Substitutions in an antibody Fv directed at an AraC-type domain

The target was a bacterial AraC-type arabinose-binding/dimerisation domain-containing protein.

Target sequence: MLVELGKYKNLSEKDISEILMKEGFKRVYVWEDYPGSYYPEHSHEFYSAHIVLEGEIKIKTSEGEFVFRKGDRFDVEKGEIHSAKIGPKGCRYIVGEK

Starting Fv, with the heavy and light chains each numbered sequentially: VH: QVQLVQSGAEVKKPGSSVKVSCKASGGSISNYPFSWVRQAPGQGLEWMGWINGFNGFANYAQKFQGRVIITADESSNTAYMELNSLKSEDTAVYYCAKRGTAEYTEEGETLYNALDIWGQGTMVTVSS VL: DIVLTQTPLSLPVSLGDQASISCRSSQSVVDEDGSSYFHWYLQKPGQSPKLLIYKVSNRASGVPDRFSGSGSGTDFTLKISRVEAEDLGVYFCSQRGSDFVITFGAGTKLELK

Modelled complex:
Amino acid sequence: MLVELGKYKNLSEKDISEILMKEGFKRVYVWEDYPGSYYPEHSHEFYSAHIVLEGEIKIKTSEGEFVFRKGDRFDVEKGEIHSAKIGPKGCRYIVGEK
Amino acid sequence: QVQLVQSGAEVKKPGSSVKVSCKASGGSISNYPFSWVRQAPGQGLEWMGWINGFNGFANYAQKFQGRVIITADESSNTAYMELNSLKSEDTAVYYCAKRGTAEYTEEGETLYNALDIWGQGTMVTVSS
Amino acid sequence: DIVLTQTPLSLPVSLGDQASISCRSSQSVVDEDGSSYFHWYLQKPGQSPKLLIYKVSNRASGVPDRFSGSGSGTDFTLKISRVEAEDLGVYFCSQRGSDFVITFGAGTKLELK
Repeated sequence: MLVELGKYKNLSEKDISEILMKEGFKRVYVWEDYPGSYYPEHSHEFYSAHIVLEGEIKIKTSEGEFVFRKGDRFDVEKGEIHSAKIGPKGCRYIVGEK
Repeated sequence: QVQLVQSGAEVKKPGSSVKVSCKASGGSISNYPFSWVRQAPGQGLEWMGWINGFNGFANYAQKFQGRVIITADESSNTAYMELNSLKSEDTAVYYCAKRGTAEYTEEGETLYNALDIWGQGTMVTVSS
Repeated sequence: DIVLTQTPLSLPVSLGDQASISCRSSQSVVDEDGSSYFHWYLQKPGQSPKLLIYKVSNRASGVPDRFSGSGSGTDFTLKISRVEAEDLGVYFCSQRGSDFVITFGAGTKLELK
């Protein structure tokens, strides 16, 4: 799992979307999740990038447990097993899929 | 484009339950959050709660906590709202509505947490 | 919960009039990203509500440019430059707070004199 902390903190949602499109992500969109929402262990058949715009999300992988907040990025590898828990104030994040 | 078609009108007795369906077409319910909103005759709009169709996680307005159950079935591409212990004041039109998301790589509406697509509504009448 | 107060509750007009609808929130609706998740809906008689304006000032697809939204903080306004018959109905303001709870104003009925 690629991790970049705080790199996007001062960038607009539009700026971040342009960065992801220039990186070759085929679909770039914003997602919102409810406070306390939970994604059981799963994986994807694609590579995905996630940059937190608002709130927080906790991601658990075989490499450990990580909490991401505004401006943080985490990328999930194709086939990488992960689970997610949304923080107490929800989470809004931009997603890129390859 | 996503379209939402709801189940037909219902007449219920006090104390019973109602389950309203909302079938999506033109997109998967796993791709968007869905809300339920009701409107009593001659009244305004009242948000009941929403569900993430991907993970099945639902949150409810405090007023409805304990009486409402919102679910989603990906295989039928249908969301449901069940309201228990019905009272005459639960007489209303019940709407499902899709919450919009920003899409940067596809043409479509760029709508942030607004309810951009609504079902036609389901009238539920509670009378003895 | 954030309370939205709309004024007026009833707005009688003649076709071609300019119309203005106000919505005031009990708390600031500016979120931590600097955005206001504040929206306007129109419900025509016998129909479902339809999204009109999102995030204060952005027109939804197919919405004519005679509709404009403005405001910040606690005070928001919807304006119609020239009212047409298809604009009649009930206008609702709405917001999403940082807790993702959605609330609506009581509605403003735009109707013919």

All structures and binding effects described here came from computation rather than experiment.

1. Heavy Y104F was predicted to weaken binding. In the starting design, heavy Tyr104 of CDR-H3 lay against target Glu13, Ser17, Val28 and Ile94 and hydrogen-bonded to Glu13. Phenylalanine kept the backbone hydrogen bond with Val28 and much of the packing, trading Ile94 for target Met21 and Val30, but it had no hydroxyl to offer Glu13. Neighbouring heavy Thr105 also lost its hold on target Lys26 and Arg27. The hydroxyl therefore probably helped to position this stretch of the loop. The starting sequence remained the working design.

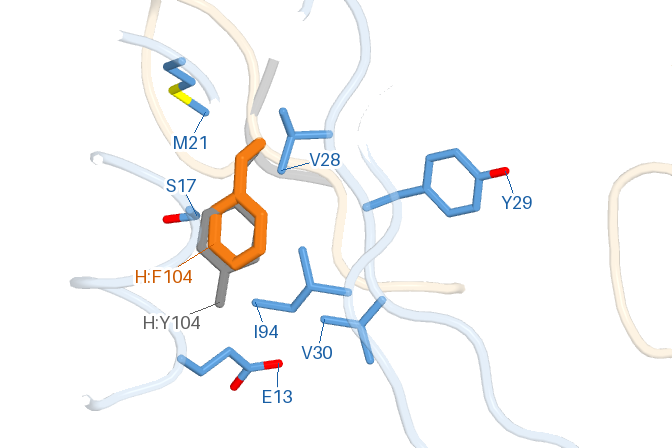
Heavy Y104F, with the old side chain in gray, the new one in orange, and target residues including Glu13, Ser17, Met21 and Val28 in blue. Here and below, any dashes link polar atoms that lie close in one sampled model; a bond that most other predictions lack is treated as absent in the text.

2. The variant combining heavy T105I and N113D, both in CDR-H3, was far less likely to bind, by the model. It could not be placed reliably on the target, so only the old contacts offered clues. Heavy Thr105 had hydrogen-bonded to the target backbone at Lys26 and Val28, which an isoleucine side chain cannot do. Heavy Asn113 had hydrogen-bonded to target Glu32, which an aspartate would be expected to repel. Either substitution could have been responsible, and neither was kept.

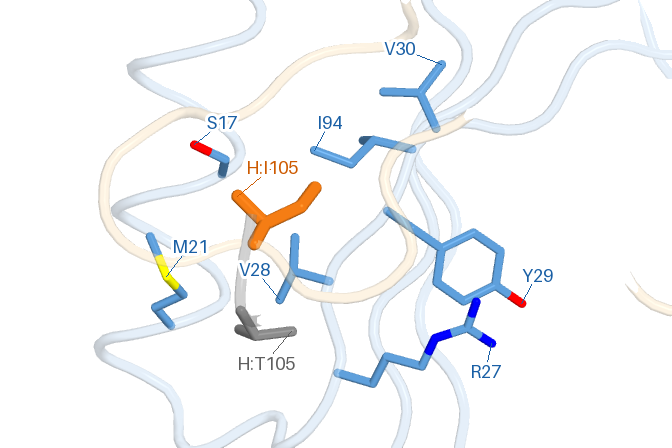
Heavy T105I, laid onto the earlier design's pose, near target Met21, Arg27 and Val28.

3. Heavy I51M in CDR-H2, together with heavy Y104M, gave a much poorer predicted binder. No dependable binding geometry emerged. Heavy Ile51 had made no consistent contact with the target, whereas heavy Tyr104 had supplied both ring packing and the hydrogen bond to target Glu13. Replacing that ring with a flexible chain seemed the likelier cause, although an effect of heavy Met51 on the antibody's own structure could not be excluded. The working design was unchanged.

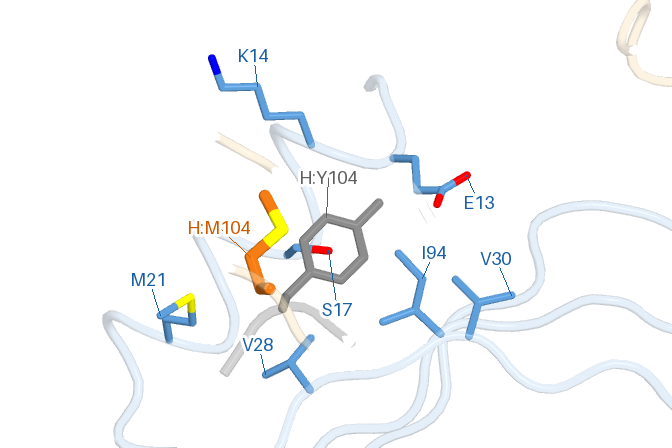
Heavy Y104M among target Glu13, Ser17, Val28 and Ile94.

4. With heavy T101I in CDR-H3, the modelled interface improved greatly. Threonine had rested against target Trp31, and isoleucine kept that contact while also reaching target Tyr29. Both side chains branch at the beta carbon, but isoleucine is larger and wholly nonpolar, which plausibly suited it to these aromatic rings. The gain came even though heavy Thr105 lost its contacts with target Met21 and Lys26. This variant became the working design.

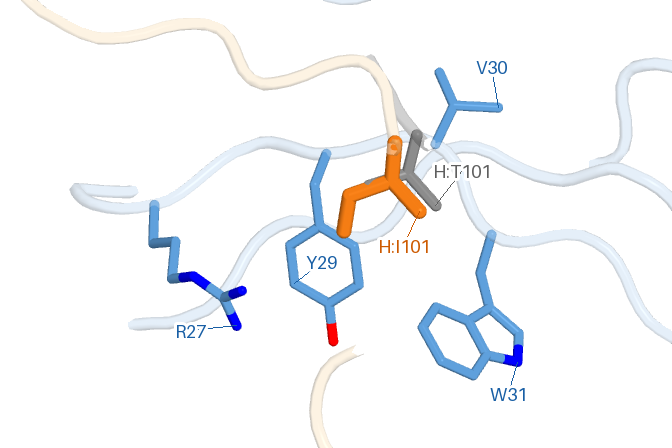
Heavy T101I beside target Tyr29 and Trp31.

5. Light Y37R in CDR-L1 left predicted binding essentially unchanged. The tyrosine had only grazed target Arg92. Arginine formed salt bridges with target Glu32 and Glu54, but it also brought its positive charge close to Arg92. Attraction and repulsion may have roughly cancelled on this patch of mixed charge, and the substitution was not adopted.

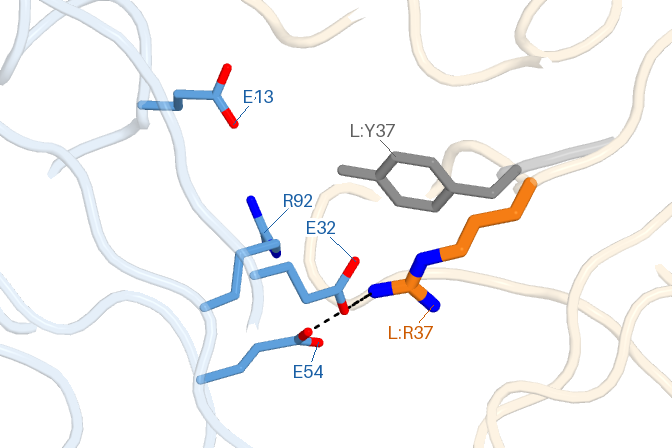
Light Y37R with target Glu32, Glu54 and Arg92.

6. Heavy Y32K in CDR-H1 was predicted to destabilize the complex severely. The tyrosine had made only marginal contact with target Trp31, while the lysine placed a positive charge near target Arg27 and gained no compensating partner. Repulsion was a reasonable explanation, perhaps compounded by the loss of a ring that supported the antibody's own loops. The working design retained heavy Tyr32.

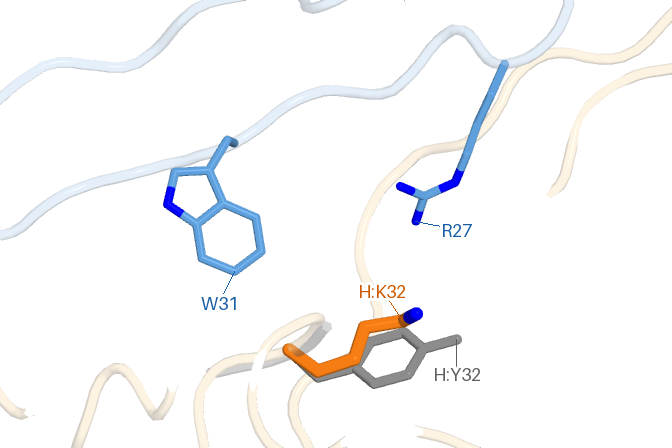
Heavy Y32K near target Arg27 and Trp31.

7. Heavy P33D in CDR-H1 and heavy E103W in CDR-H3 together produced a better predicted binder. Heavy Asp33 lay against target Trp31, as the proline had. Heavy Trp103 gave up the glutamate's salt bridge with target Arg27 and instead packed against both Arg27 and Tyr29, a natural role for a broad indole ring. Elsewhere, heavy Asn55 gained contact with target Tyr38, and heavy Tyr104 with target Ile94. Heavy Arg99 exchanged its salt bridge with target Glu32 for a hydrogen bond to that residue's backbone, and the links from heavy Asn52 to target Asp33 and from heavy Glu109 to target Lys14 disappeared. The tryptophan's packing may have driven the gain, but its share could not be separated from that of the aspartate. Both were carried forward.

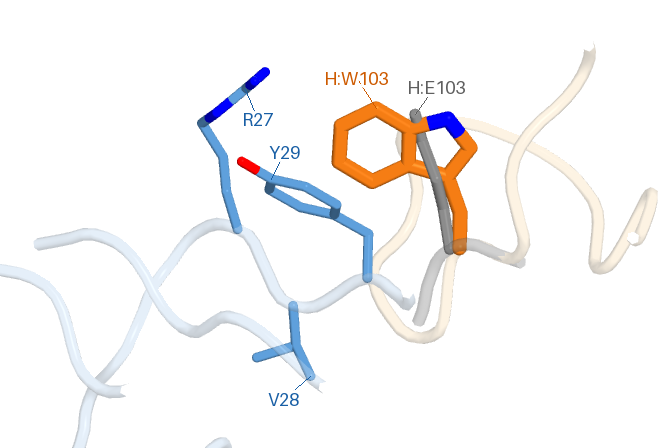
Heavy E103W alongside target Arg27, Val28 and Tyr29.

8. Light Y37R, made this time in the updated working design, was about as likely to bind as its parent, by the model. Where tyrosine had brushed target Glu32 and Arg92, arginine made a salt bridge with Glu32 and again sat near the like charge of Arg92. Heavy Thr105 regained its hydrogen bond to the backbone of target Lys26, and heavy Glu106 replaced heavy Glu107 as the partner of target Arg27. Once more, a new salt bridge brought no net benefit, and light Tyr37 stayed.

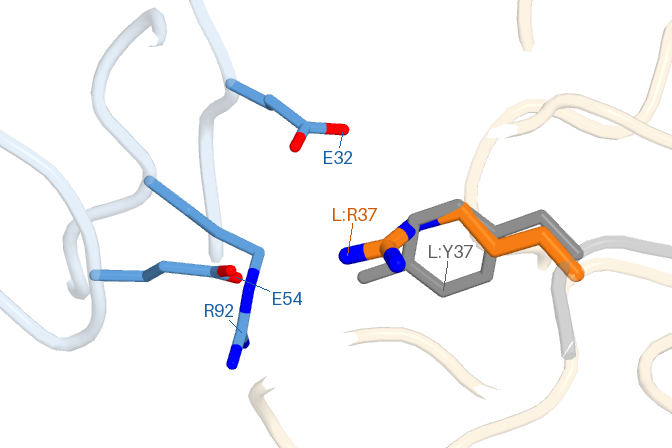
Light Y37R in the neighbourhood of target Glu32, Glu54 and Arg92.

9. The pairing of heavy W50F in CDR-H2 with heavy N113R was predicted to strengthen binding. The smaller ring of heavy Phe50 still met target Tyr34, and heavy Arg113 turned a hydrogen bond with target Glu32 into a salt bridge. Heavy Asn52 recovered its bond to target Asp33, heavy Tyr104 reached target Met21, and heavy Thr105 bonded to the backbone of target Lys26. Contacts lapsed between heavy Phe57 and target Gly36, heavy Arg99 and target Glu32, and heavy Glu107 and target Arg27. Unlike arginine at light position 37, heavy Arg113 reached Glu32 without approaching a positive target residue. That may have explained the gain, although the phenylalanine could also have contributed. Both substitutions entered the working design.

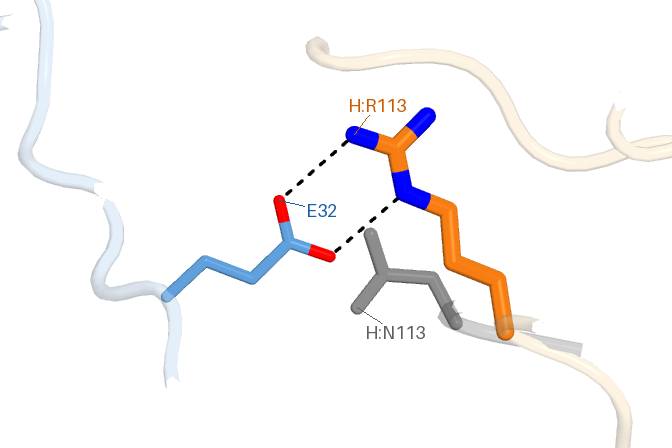
Heavy N113R and target Glu32.

10. When heavy N55I in CDR-H2 was combined with heavy I101K, the modelled interface deteriorated sharply. Heavy Asn55 had hydrogen-bonded to target Ser37 and the backbone of Tyr38, whereas isoleucine retained only packing against target Tyr39. Heavy Lys101 still lay along target Tyr29 and Trp31, but it carried a positive charge toward Arg27, as heavy Lys32 had in variant 6. Lost hydrogen bonds and repulsion were both plausible causes, and an added contact between heavy Tyr104 and target Val30 did not offset the decline. The variant was set aside.

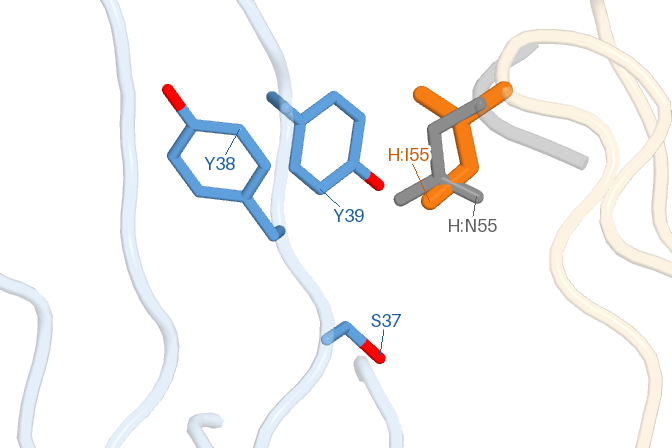
Heavy N55I next to target Ser37, Tyr38 and Tyr39.

11. Heavy F57L in CDR-H2 and light F100R in CDR-L3 made a far poorer predicted binder. Its position on the target was too uncertain for new contacts to be assigned. Heavy Phe57 had covered target Tyr34 and Ser37, and light Phe100 had lain across target Glu32, Asp33 and Tyr34. The acidic residues might seem to invite an arginine, but the result suggested that aromatic packing around Tyr34 mattered more. Both phenylalanines were retained.

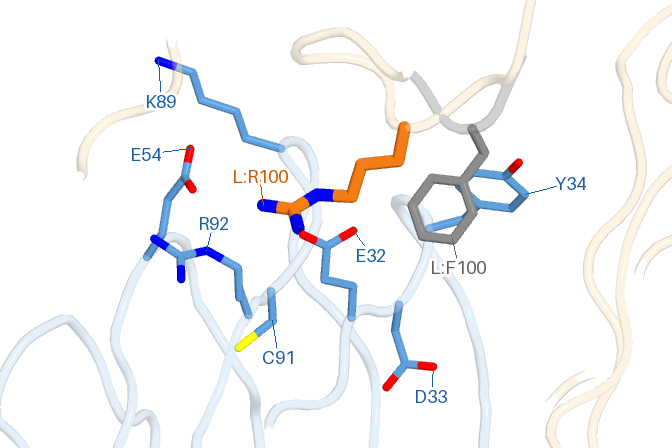
Light F100R with target Glu32, Asp33, Tyr34, Lys89 and Arg92.

12. Heavy R99P and R113K, both in CDR-H3, were predicted to weaken binding greatly. The contacts did not explain the size of this effect: heavy Lys113 preserved the salt bridge with target Glu32, and heavy Pro99 lost only a glancing contact with target Trp31. Proline restricts the backbone and lacks an amide hydrogen, so it may have disturbed the base of the loop, though a cost from the shorter lysine remained possible. The working design kept both arginines.

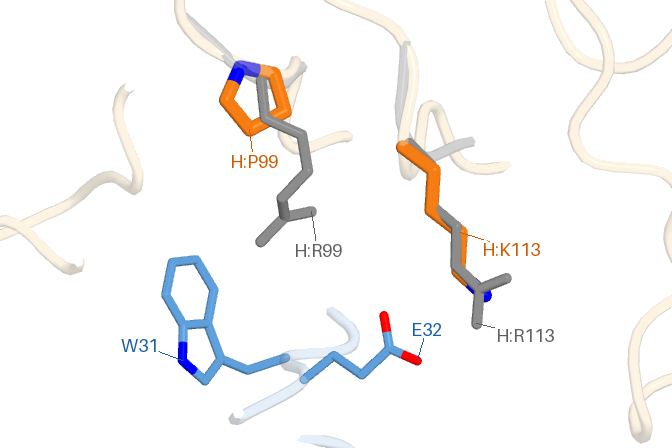
Heavy R113K and R99P with target Trp31 and Glu32.

13. With heavy N52F in CDR-H2 and light F100R, the model rated the antibody much less likely to bind. It settled on no trustworthy arrangement of the complex. Heavy Asn52 had hydrogen-bonded to target Asp33 and Tyr39, a role that a bulky, nonpolar ring could not fill. The similar outcome in variant 11 cast suspicion on the shared light Arg100, but that substitution was never examined alone. Neither change was carried forward.

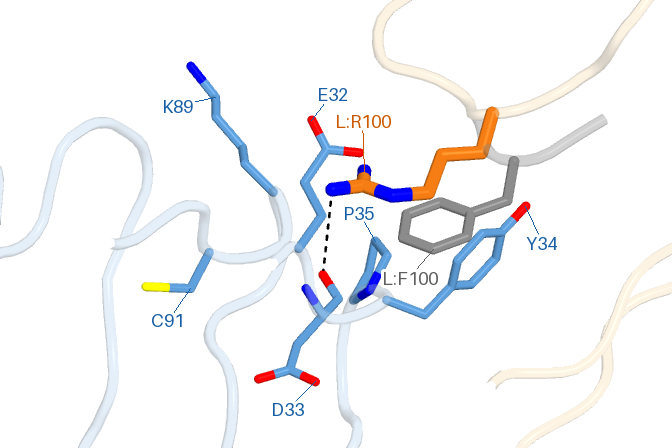
Light F100R near target Glu32, Asp33, Tyr34 and Pro35.

14. Heavy N59Q in CDR-H2 and heavy L111K in CDR-H3 were predicted neither to stabilize nor to destabilize the complex appreciably. Heavy Gln59 stayed against target Tyr34 but lost the asparagine's hydrogen bond to it. Heavy Leu111 had touched target Val30 and Glu32, while the lysine found no lasting partner. These contacts apparently contributed little, unless the two substitutions had opposing effects. The working design stood.

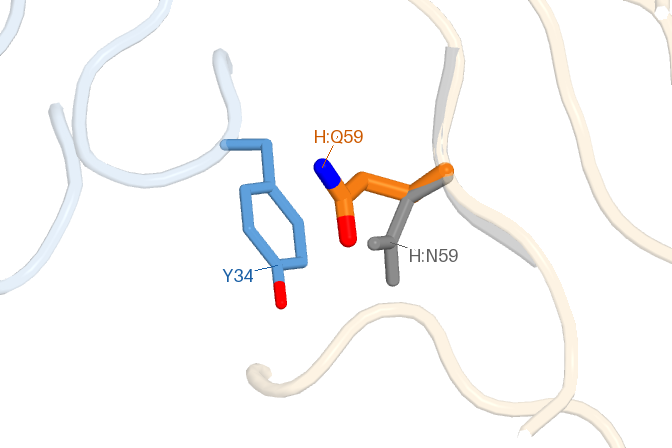
Heavy N59Q beside target Tyr34.

15. On introduction of heavy F50W and R113Q, the modelled interface deteriorated. The restored tryptophan packed against target Tyr34, and glutamine reduced the salt bridge with target Glu32 to a hydrogen bond. Heavy Phe57 and Arg99 recovered the contacts lost in variant 9 and light Asp33 met target Glu54, while light Phe100 lost touch with target Asp33. This near reversal of variant 9 was consistent with a preference for positive charge at heavy position 113, although position 50 had again changed alongside it. The variant was not kept.

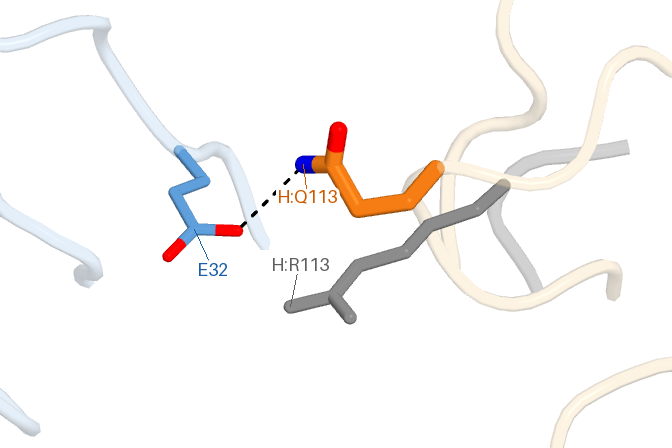
Heavy R113Q and target Glu32.

The best design overall was variant 9, which carried heavy P33D, W50F, T101I, E103W and N113R with the light chain unaltered. It was a far better predicted binder than the starting Fv, and its interface was modelled with confidence.

Final sequence: VH: QVQLVQSGAEVKKPGSSVKVSCKASGGSISNYDFSWVRQAPGQGLEWMGFINGFNGFANYAQKFQGRVIITADESSNTAYMELNSLKSEDTAVYYCAKRGIAWYTEEGETLYRALDIWGQGTMVTVSS VL: DIVLTQTPLSLPVSLGDQASISCRSSQSVVDEDGSSYFHWYLQKPGQSPKLLIYKVSNRASGVPDRFSGSGSGTDFTLKISRVEAEDLGVYFCSQRGSDFVITFGAGTKLELK

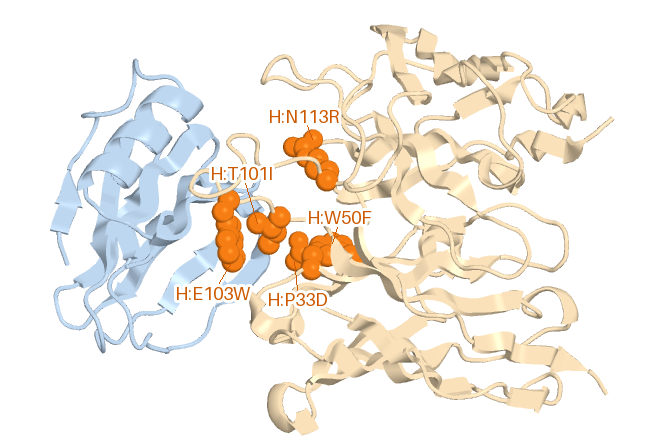
The whole final complex, with the target in pale blue, the binder in pale orange, and side chains that differ from the start as orange spheres.

The predictions favored a binder whose CDR-H3 covered the target strand from Lys26 to Trp31 with substantial nonpolar and aromatic side chains. The clearest evidence was for isoleucine at heavy position 101, against target Tyr29 and Trp31, and for tyrosine at heavy position 104, whose hydroxyl reached target Glu13, since each was examined by a single substitution. Heavy Trp103 over target Arg27 and Tyr29, which arrived together with heavy Asp33, extended this surface, and heavy Thr105 tied it to the target backbone.

Around target Glu32, the favored design offered positive charge from heavy Arg113 and light Arg96. It surrounded target Tyr34 with the rings of heavy Phe50, heavy Phe57 and light Phe100, and it kept small hydrogen-bonding amides at heavy positions 52 and 55 for the target segment from Asp33 to Tyr39. These preferences were less certain, resting on paired substitutions or, for light Arg96, on contacts alone.

The predictions disfavored variants that put lysine near target Arg27, an acid opposite target Glu32 or proline at heavy position 99, as well as those that stripped rings from around target Tyr34 or hydrogen-bonding groups from heavy positions 52, 55, 104 and 105. Salt bridges alone were an unreliable guide, since those formed beside the like charge of target Arg92 brought no predicted gain.